The target was a bacterial ester cyclase. Its site comprised one face of a helix and the neighbouring loops, and the starting design was a 92-residue minibinder.

Target sequence: MSADDNKALVRRYIQEVWDKKNSAACDEFLASNNQRHLSPNATPLNREGQKQRLAGIRSAFPDISLTLEEIIAEGDRVAFRSTIRGTHQKIFLGIAPTGRQVTVSLLDIVRVENSRFVEHWGGPDFLDWLRQLGAVVSASQE

Starting binder: GDDDDDDEDDVAKMNFANRFAAAFIAEIGQFKTREDIEEALEDIVNDFGIFASQVDEDDARRIRAHLLSLIASLLRKYGKAEYIPDLKELFR

A model of the two together, with the target as the first chain:
Amino acid sequence: MSADDNKALVRRYIQEVWDKKNSAACDEFLASNNQRHLSPNATPLNREGQKQRLAGIRSAFPDISLTLEEIIAEGDRVAFRSTIRGTHQKIFLGIAPTGRQVTVSLLDIVRVENSRFVEHWGGPDFLDWLRQLGAVVSASQE
Amino acid sequence: GDDDDDDEDDVAKMNFANRFAAAFIAEIGQFKTREDIEEALEDIVNDFGIFASQVDEDDARRIRAHLLSLIASLLRKYGKAEYIPDLKELFR
């Protein structure tokens, strides 16, 4: 697939999974053995793990939305920068619901094979997310 | 001292687990029905799953065990020990 075809795949993924709030649509876009690396030391998530993760995030932020800001591609890889917005309604990363609205930056890279994501790195800026929810204590206060 | 940074990292990871338990404490006194308790347990387990996907597998296992112990202790303290098997099943 061309770089333009791979970018179009990512745009459709965002439309079908995020805009339509439908984690089951991951079956169309992710290979079943997709490897999502949220940390170099963590066990990667496969497709079902990613679906469960998205459902959990959406439960905590029922109005969550994602805006695609930039997208670039080379070869079988697509890098994209996004912004998520949402309102904190259920426990998230151990934080009881605060009702706060968040605006959080994401950076992602996906690798595409046979019109499906097979590998995925990156994600949200979790430190900033937690800070916006009031959970992170500044190091200067120690 | 030679492992002060390792000790602080372990403490921070256990304090993260304590944050999950504290969120549960804040709600446990408000539970009116069986459905309230079951939903709260499911929410915490699902949220821990989000956290666990971001950390080392051995650390996730240790923190999970610690969290399970803390929640079970809270369930006993508030007269809700009948939900401990449900909690264990959710964490399988």
């Amino acid at each position: 697939m061309s770089a333009d075809d791979n970018k179009a795949l990512v745009r459709r993924y965002i439309q079908e999974v995020w805009d339509k709030k439908n984690s089951a649509a991951c079956d169309e876009f992710l290979a079943s053995n997709n490897q999502r690396h949220l940390s170099p030391n963590a066990t990667p998530l496969n497709r079902e793990g990613q679906k469960q993760r998205l459902a959990g995030i959406r439960s905590a932020f029922p109005d969550i939305s994602l805006t695609l800001e930039e997208i670039i591609a080379e070869g079988d890889r697509v890098a994209f920068r996004s912004t998520i917005r949402g309102t904190h309604q259920k426990i998230f990363l151990g934080i009881a619901p605060t009702g706060r609205q968040v605006t959080v930056s994401l950076l992602d890279i996906v690798r595409v094979e046979n019109s499906r994501f097979v590998e995925h790195w990156g994600g949200p800026d979790f430190l900033d997310w937690l800070r916006q929810l009031g959970a992170v204590v500044s190091a200067s206060q120690e | 001292g030679d492992d002060d940074d390792d000790d602080e990292d372990d403490v921070a990871k256990m304090n993260f687990a304590n944050r999950f338990a504290a969120a549960f404490i804040a709600e446990i006194g408000q539970f009116k029905t069986r459905e309230d308790i079951e939903e709260a347990l499911e929410d915490i387990v699902n949220d821990f799953g989000i956290f666990a996907s971001q950390v080392d597998e051995d650390d996730a296992r240790r923190i999970r065990a610690h969290l399970l112990s803390l929640i079970a202790s809270l369930l006993r303290k508030y007269g809700k020990a009948e939900y401990i098997p449900d909690l264990k099943e959710l964490f399988r």

All structures were modelled, and every effect on binding was a computational judgement, not a measurement.

At the start, the binder's second and third helices flanked the target loop running from Lys90 to Ala96. The third also lay along the target helix bearing Gly56 and Ile57 and reached toward Leu38, Leu45 and Phe126. Each mutant was built on, and compared with, the best design so far, called the template.

With tyrosine in place of Arg19, arginine in place of Asp47 and threonine in place of Val55, predicted binding was far weaker than the template's. No reliable pose emerged. Arg19 had hydrogen-bonded to the backbone of target Leu93, and Asp47 to that of Leu93 and Gly94, so both polar grips may have suffered. Val55 had only grazed the target.

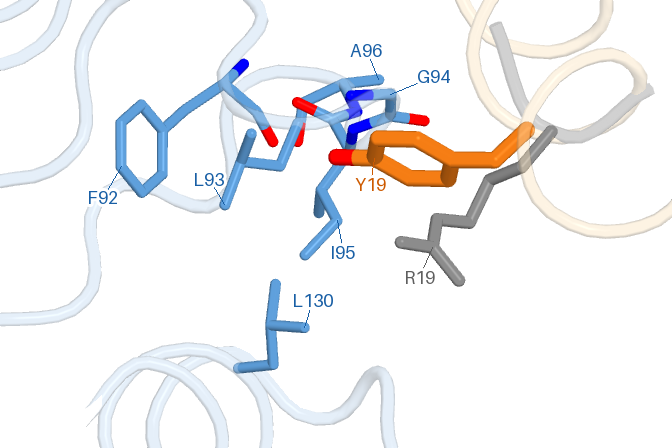
Tyrosine in place of Arg19, laid onto the earlier pose near Leu93 and Gly94, with the old side chain gray, the new one orange and target residues blue. These views use one predicted model apiece and draw its polar contacts as dashes; the description keeps to bonds found in a majority of the models.

Leucine in place of Asp47 and tyrosine in place of Ile50 gave a much looser predicted binder, with no dependable pose. Leucine cannot hydrogen-bond through its side chain, and tyrosine may have been too bulky for Ile50's seat against target Gly56, Ile57 and Leu93.

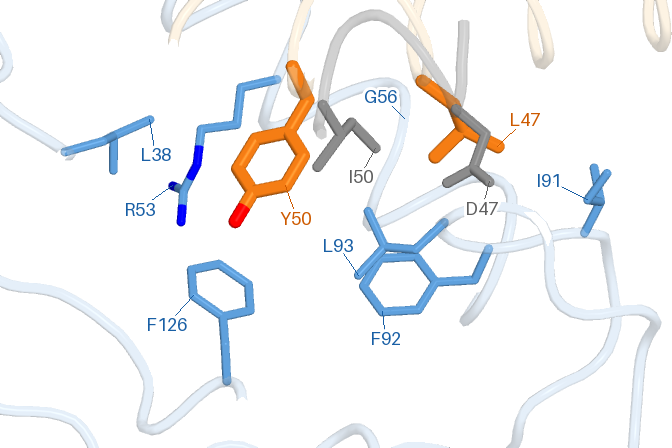
Leucine in place of Asp47 and tyrosine in place of Ile50, near target Gly56, Phe92 and Leu93.

Histidine in place of Arg19 and valine in place of Ile50 lowered predicted binding. His19 still touched target Gly94 but lacked the hydrogen bond to Leu93, while Val50 kept Gly56 and Ile57 but no longer reached Leu93. Both shorter side chains thus let go of the same leucine.

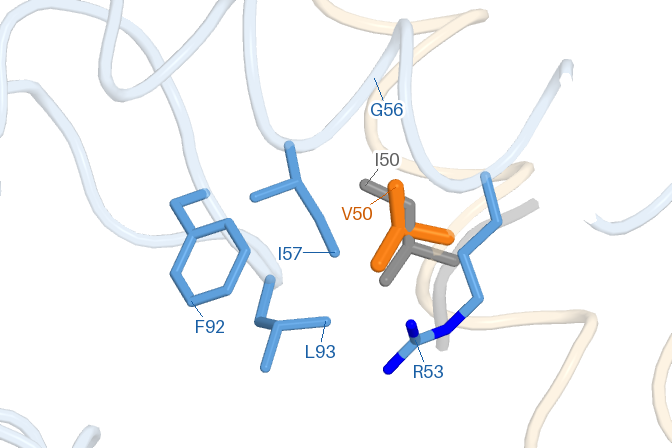
Valine in place of Ile50, near target Gly56, Ile57 and Leu93.

With tyrosine in place of Arg19 and glutamine in place of Glu57, computed affinity decreased sharply. The complex could not be modelled with confidence. Arg19's backbone bond was again at stake, and removing Glu57's charge may have weakened its hydrogen bond to target Thr43.

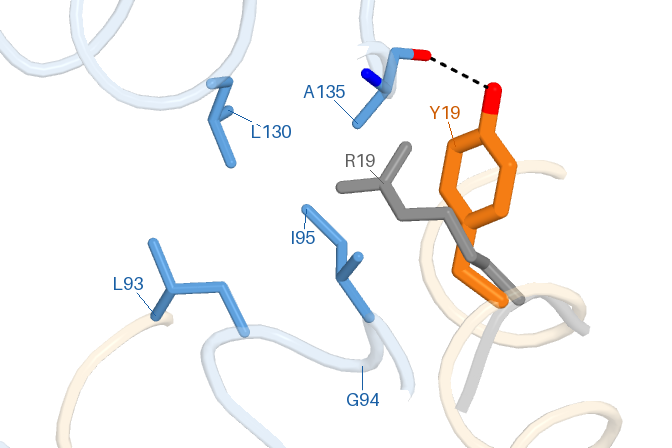
Tyrosine in place of Arg19, near target Leu93, Gly94 and Ile95.

In the mutant with tyrosine in place of Lys13 and isoleucine in place of Phe20, the predicted interaction was strengthened. Position 13, in a binder loop, made no lasting contact either way. Ile20 kept target Gly94 and traded Leu93 for Ile91, and the binder's Phe16 gained Gly94, although Ala23 and Gln54 lost some packing. The second helix may have settled more comfortably on the loop. This mutant became the template.

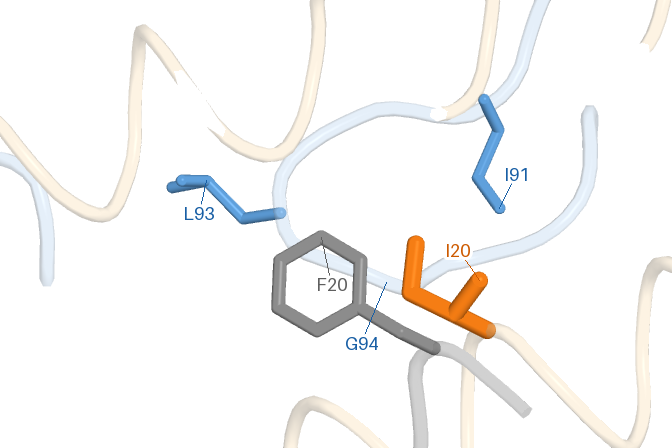
Isoleucine in place of Phe20, near target Ile91, Leu93 and Gly94.

With histidine in place of Asp47 and tyrosine in place of Gln54, the modelled binding was far weaker. Tyr54 kept target Phe126, added Leu38 and hydrogen-bonded to Arg53. His47, however, bonded to the backbone of Ile91 instead of Leu93 and Gly94, and the binder's Arg19 lost its bond to Leu93. New contacts apparently did not make up for the original hold on the loop.

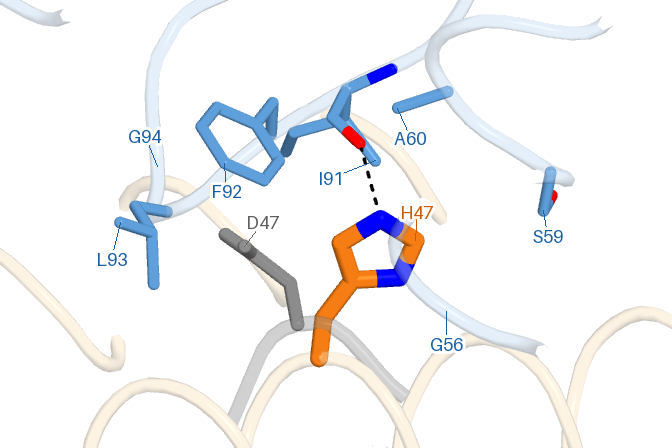
Histidine in place of Asp47, near target Ile91, Phe92, Leu93 and Gly94.

Leucine in place of Ala12, arginine in place of Val45 and valine in place of Gly49 produced a tighter predicted binder. None of these positions had touched the target steadily, and Leu12 still did not. Arg45 now rested on target Gln52 and Val49 on Gln52 and Arg53, while the binder's Asn46 and Ile50 also gained contacts on that helix. Giving position 49 a side chain plausibly filled a gap and steadied the binder's helix, though no mutation was tested alone. All three entered the template.

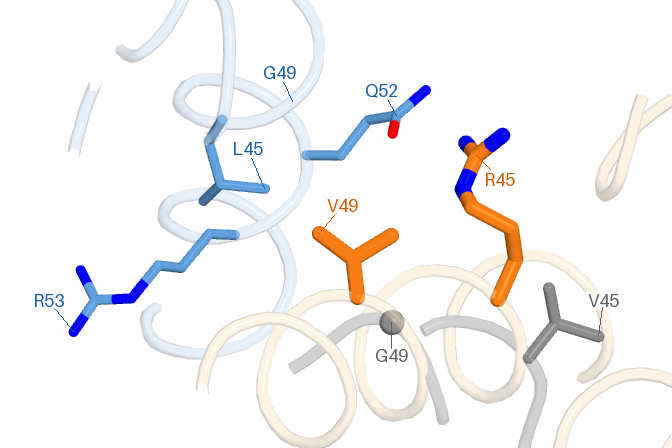
Valine in place of Gly49 and arginine in place of Val45, near target Leu45, Gln52 and Arg53.

Leucine in place of Phe16, arginine in place of Asp47 and tyrosine in place of Gln54 greatly lowered predicted binding. Tyr54 again bonded to target Arg53, but Arg47 touched only Ile91 and Leu16 lost Gly94. The binder's Arg19 and Ile20 lost loop contacts too. Backbone NH groups suit a short carboxylate, and a long, positive arginine was probably a poor substitute.

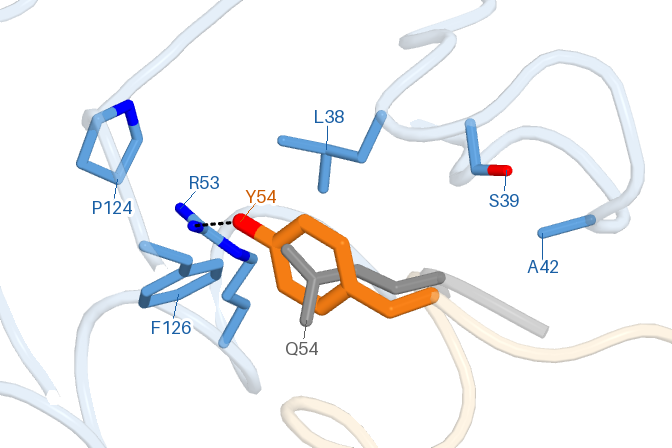
Tyrosine in place of Gln54, near target Leu38, Arg53 and Phe126.

With tyrosine in place of both Phe16 and Ile20, computed affinity increased. The rings kept their predecessors' partners, Tyr16 on target Leu93 and Gly94, and Tyr20 on Ile91 and Gly94. The binder's Ala23 regained Ile91 and Ala96, and Glu27 reached Ile91, although Arg19 lost a bond to Gly94 and Phe51 eased off Leu93. Flat rings can lie close against glycine, and their hydroxyls may have suited the solvent-facing rim. Both tyrosines were carried forward.

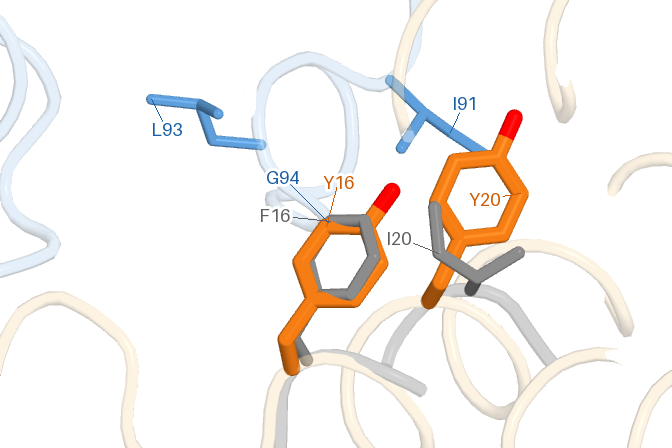
Tyrosine in place of both Phe16 and Ile20, near target Ile91, Leu93 and Gly94.

With valine in place of Asp47, arginine in place of Val49 and glutamine in place of Ser53, the predicted interaction was greatly weakened. No trustworthy pose was found. Besides removing the carboxylate, the mutations put a positive charge beside target Arg53 and a longer side chain against Leu38 and Leu45, and any of these could have been responsible.

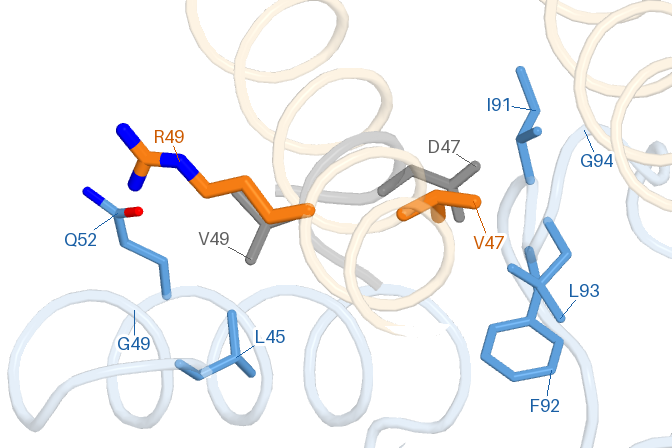
Valine in place of Asp47 and arginine in place of Val49, laid onto the earlier pose near target Gln52, Leu93 and Gly94.

Alanine in place of Asp47 and histidine in place of Gln54 left predicted binding far weaker. His54 kept target Phe126 and added Leu38, but Ala47 touched only Ile91, and the binder's Tyr16, Arg19 and Glu27 each lost a loop contact. Since alanine is small, the missing hydrogen bonds seemed a likelier cause than crowding at position 47.

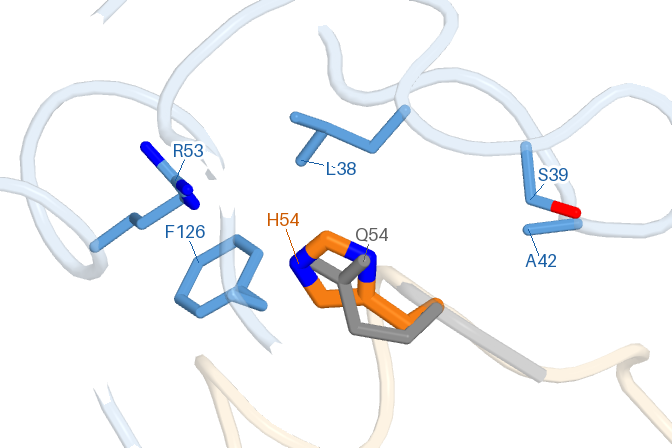
Histidine in place of Gln54, near target Leu38, Arg53 and Phe126.

Methionine in place of Leu12 and isoleucine in place of Val49 gave about as tight a predicted binder as the template, which was retained. Position 12 stayed clear of the target. Ile49 kept target Leu45 and Arg53 but lost Gln52, and the binder's Asn46 gained Gly56. Either branched hydrophobic residue seemed to fit.

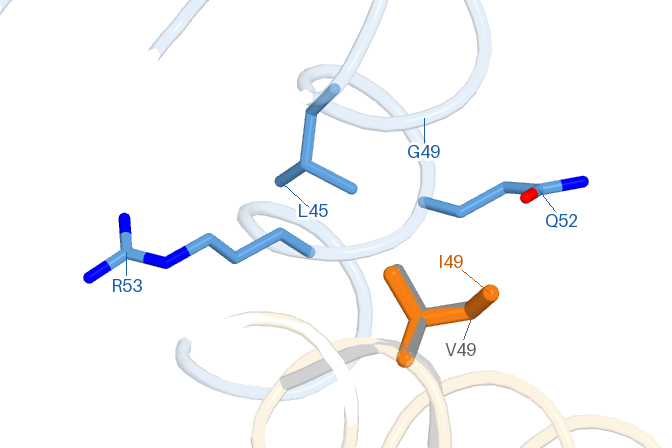
Isoleucine in place of Val49, near target Leu45, Gln52 and Arg53.

Serine in place of Tyr13 and leucine in place of Phe51 lowered predicted binding. Leu51 packed on target Leu93, which Phe51 had only brushed, but the binder's Tyr16 came off the loop and Arg19 lost its bond to Leu93. Position 13 still made no steady contact, so one or both of the removed rings may have helped position the second helix.

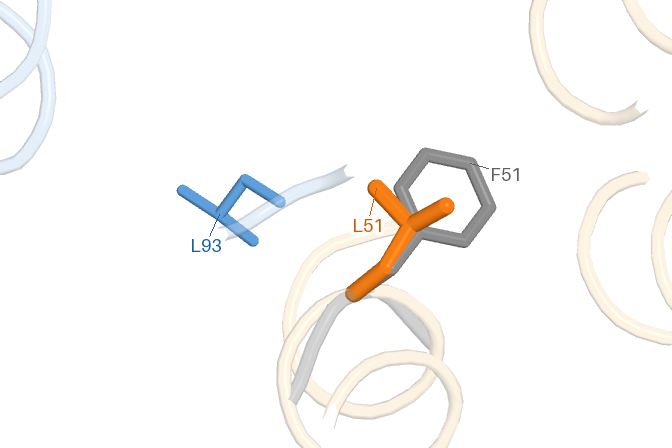
Leucine in place of Phe51, beside target Leu93.

With isoleucine in place of Phe24, glutamine in place of Arg45 and asparagine in place of Ser53, computed affinity decreased steeply. Ile24 lost a faint touch on target Ile91, which the binder's Glu27 also left, and Gln45 only skimmed Gln52. Asn53 kept Leu38 and Leu45. These modest changes did not explain so large a drop.

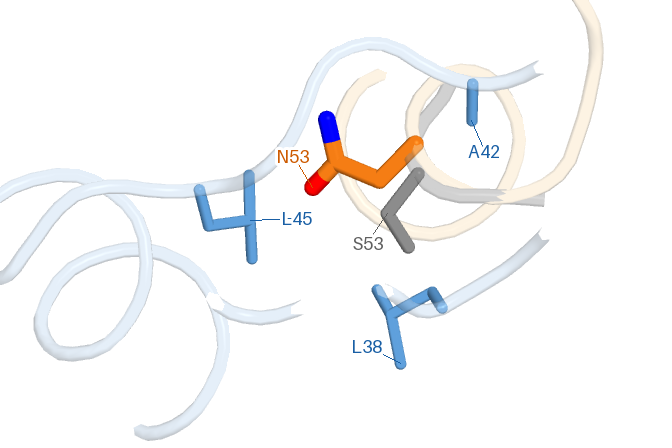
Asparagine in place of Ser53, near target Leu38, Ala42 and Leu45.

With arginine in place of Glu27 and tyrosine in place of Asp47, the predicted interaction was severely weakened, and the pose was uncertain. Glu27 had rested on target Ile91. A large ring at position 47 probably could not reproduce aspartate's bonds to the loop backbone.

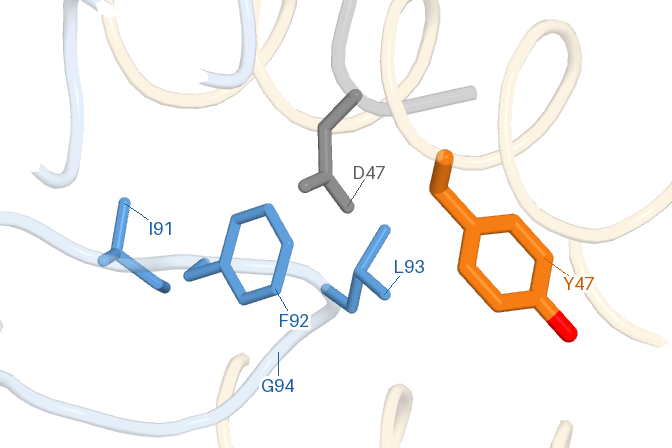
Tyrosine in place of Asp47, near target Phe92, Leu93 and Gly94.

With phenylalanine in place of Tyr13 and lysine in place of Ser53, modelled binding was far weaker, again without a credible pose. The first mutation removed only a hydroxyl away from the interface. Suspicion therefore fell on the long, charged lysine, placed where serine had sat against target Leu38 and Leu45.

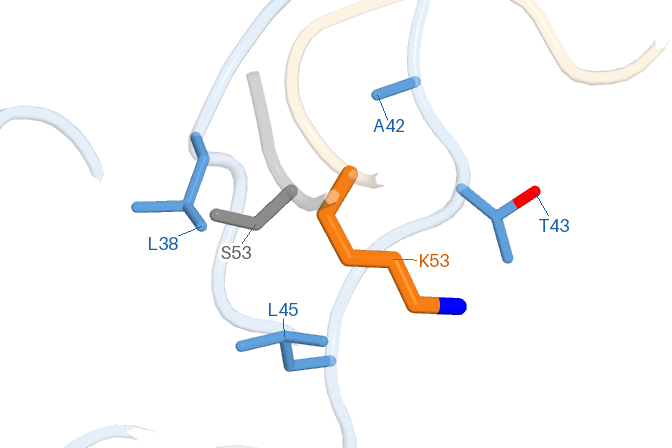
Lysine in place of Ser53, near target Leu38, Thr43 and Leu45.

The best design overall was the template carrying Leu12, Tyr13, Tyr16, Tyr20, Arg45 and Val49. Its interface was modelled with confidence, and it was predicted to bind far better than the starting design.

Final binder: GDDDDDDEDDVLYMNYANRYAAAFIAEIGQFKTREDIEEALEDIRNDFVIFASQVDEDDARRIRAHLLSLIASLLRKYGKAEYIPDLKELFR

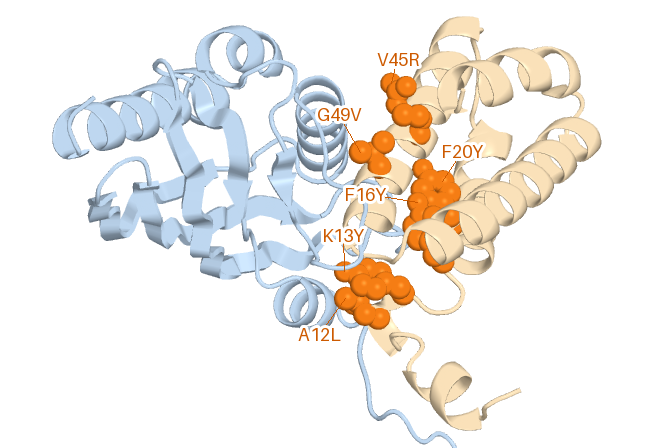
The final complex, with the target pale blue, the binder pale orange and side chains that differ from the start as orange spheres.

The predictions favored, above all, a binder that held the target's loop backbone at Leu93 and Gly94, using aspartate at position 47 and arginine at 19. Every mutant replacing either fared worse, though each carried other mutations as well. Around them, the favored design had tyrosines at 16 and 20 covering the loop, a small Ala23 against target Ile91 and Ala96, and acids at 39 and 43 paired with target Lys90. Along the target helix, the predictions favored isoleucine at 50, valine or isoleucine at 49 and arginine at 45, with a small serine at 53 beside target Leu38 and Leu45. They argued against enlarging position 53, changing the size of 50, or giving up the loop's hydrogen bonds for extra contacts at 54.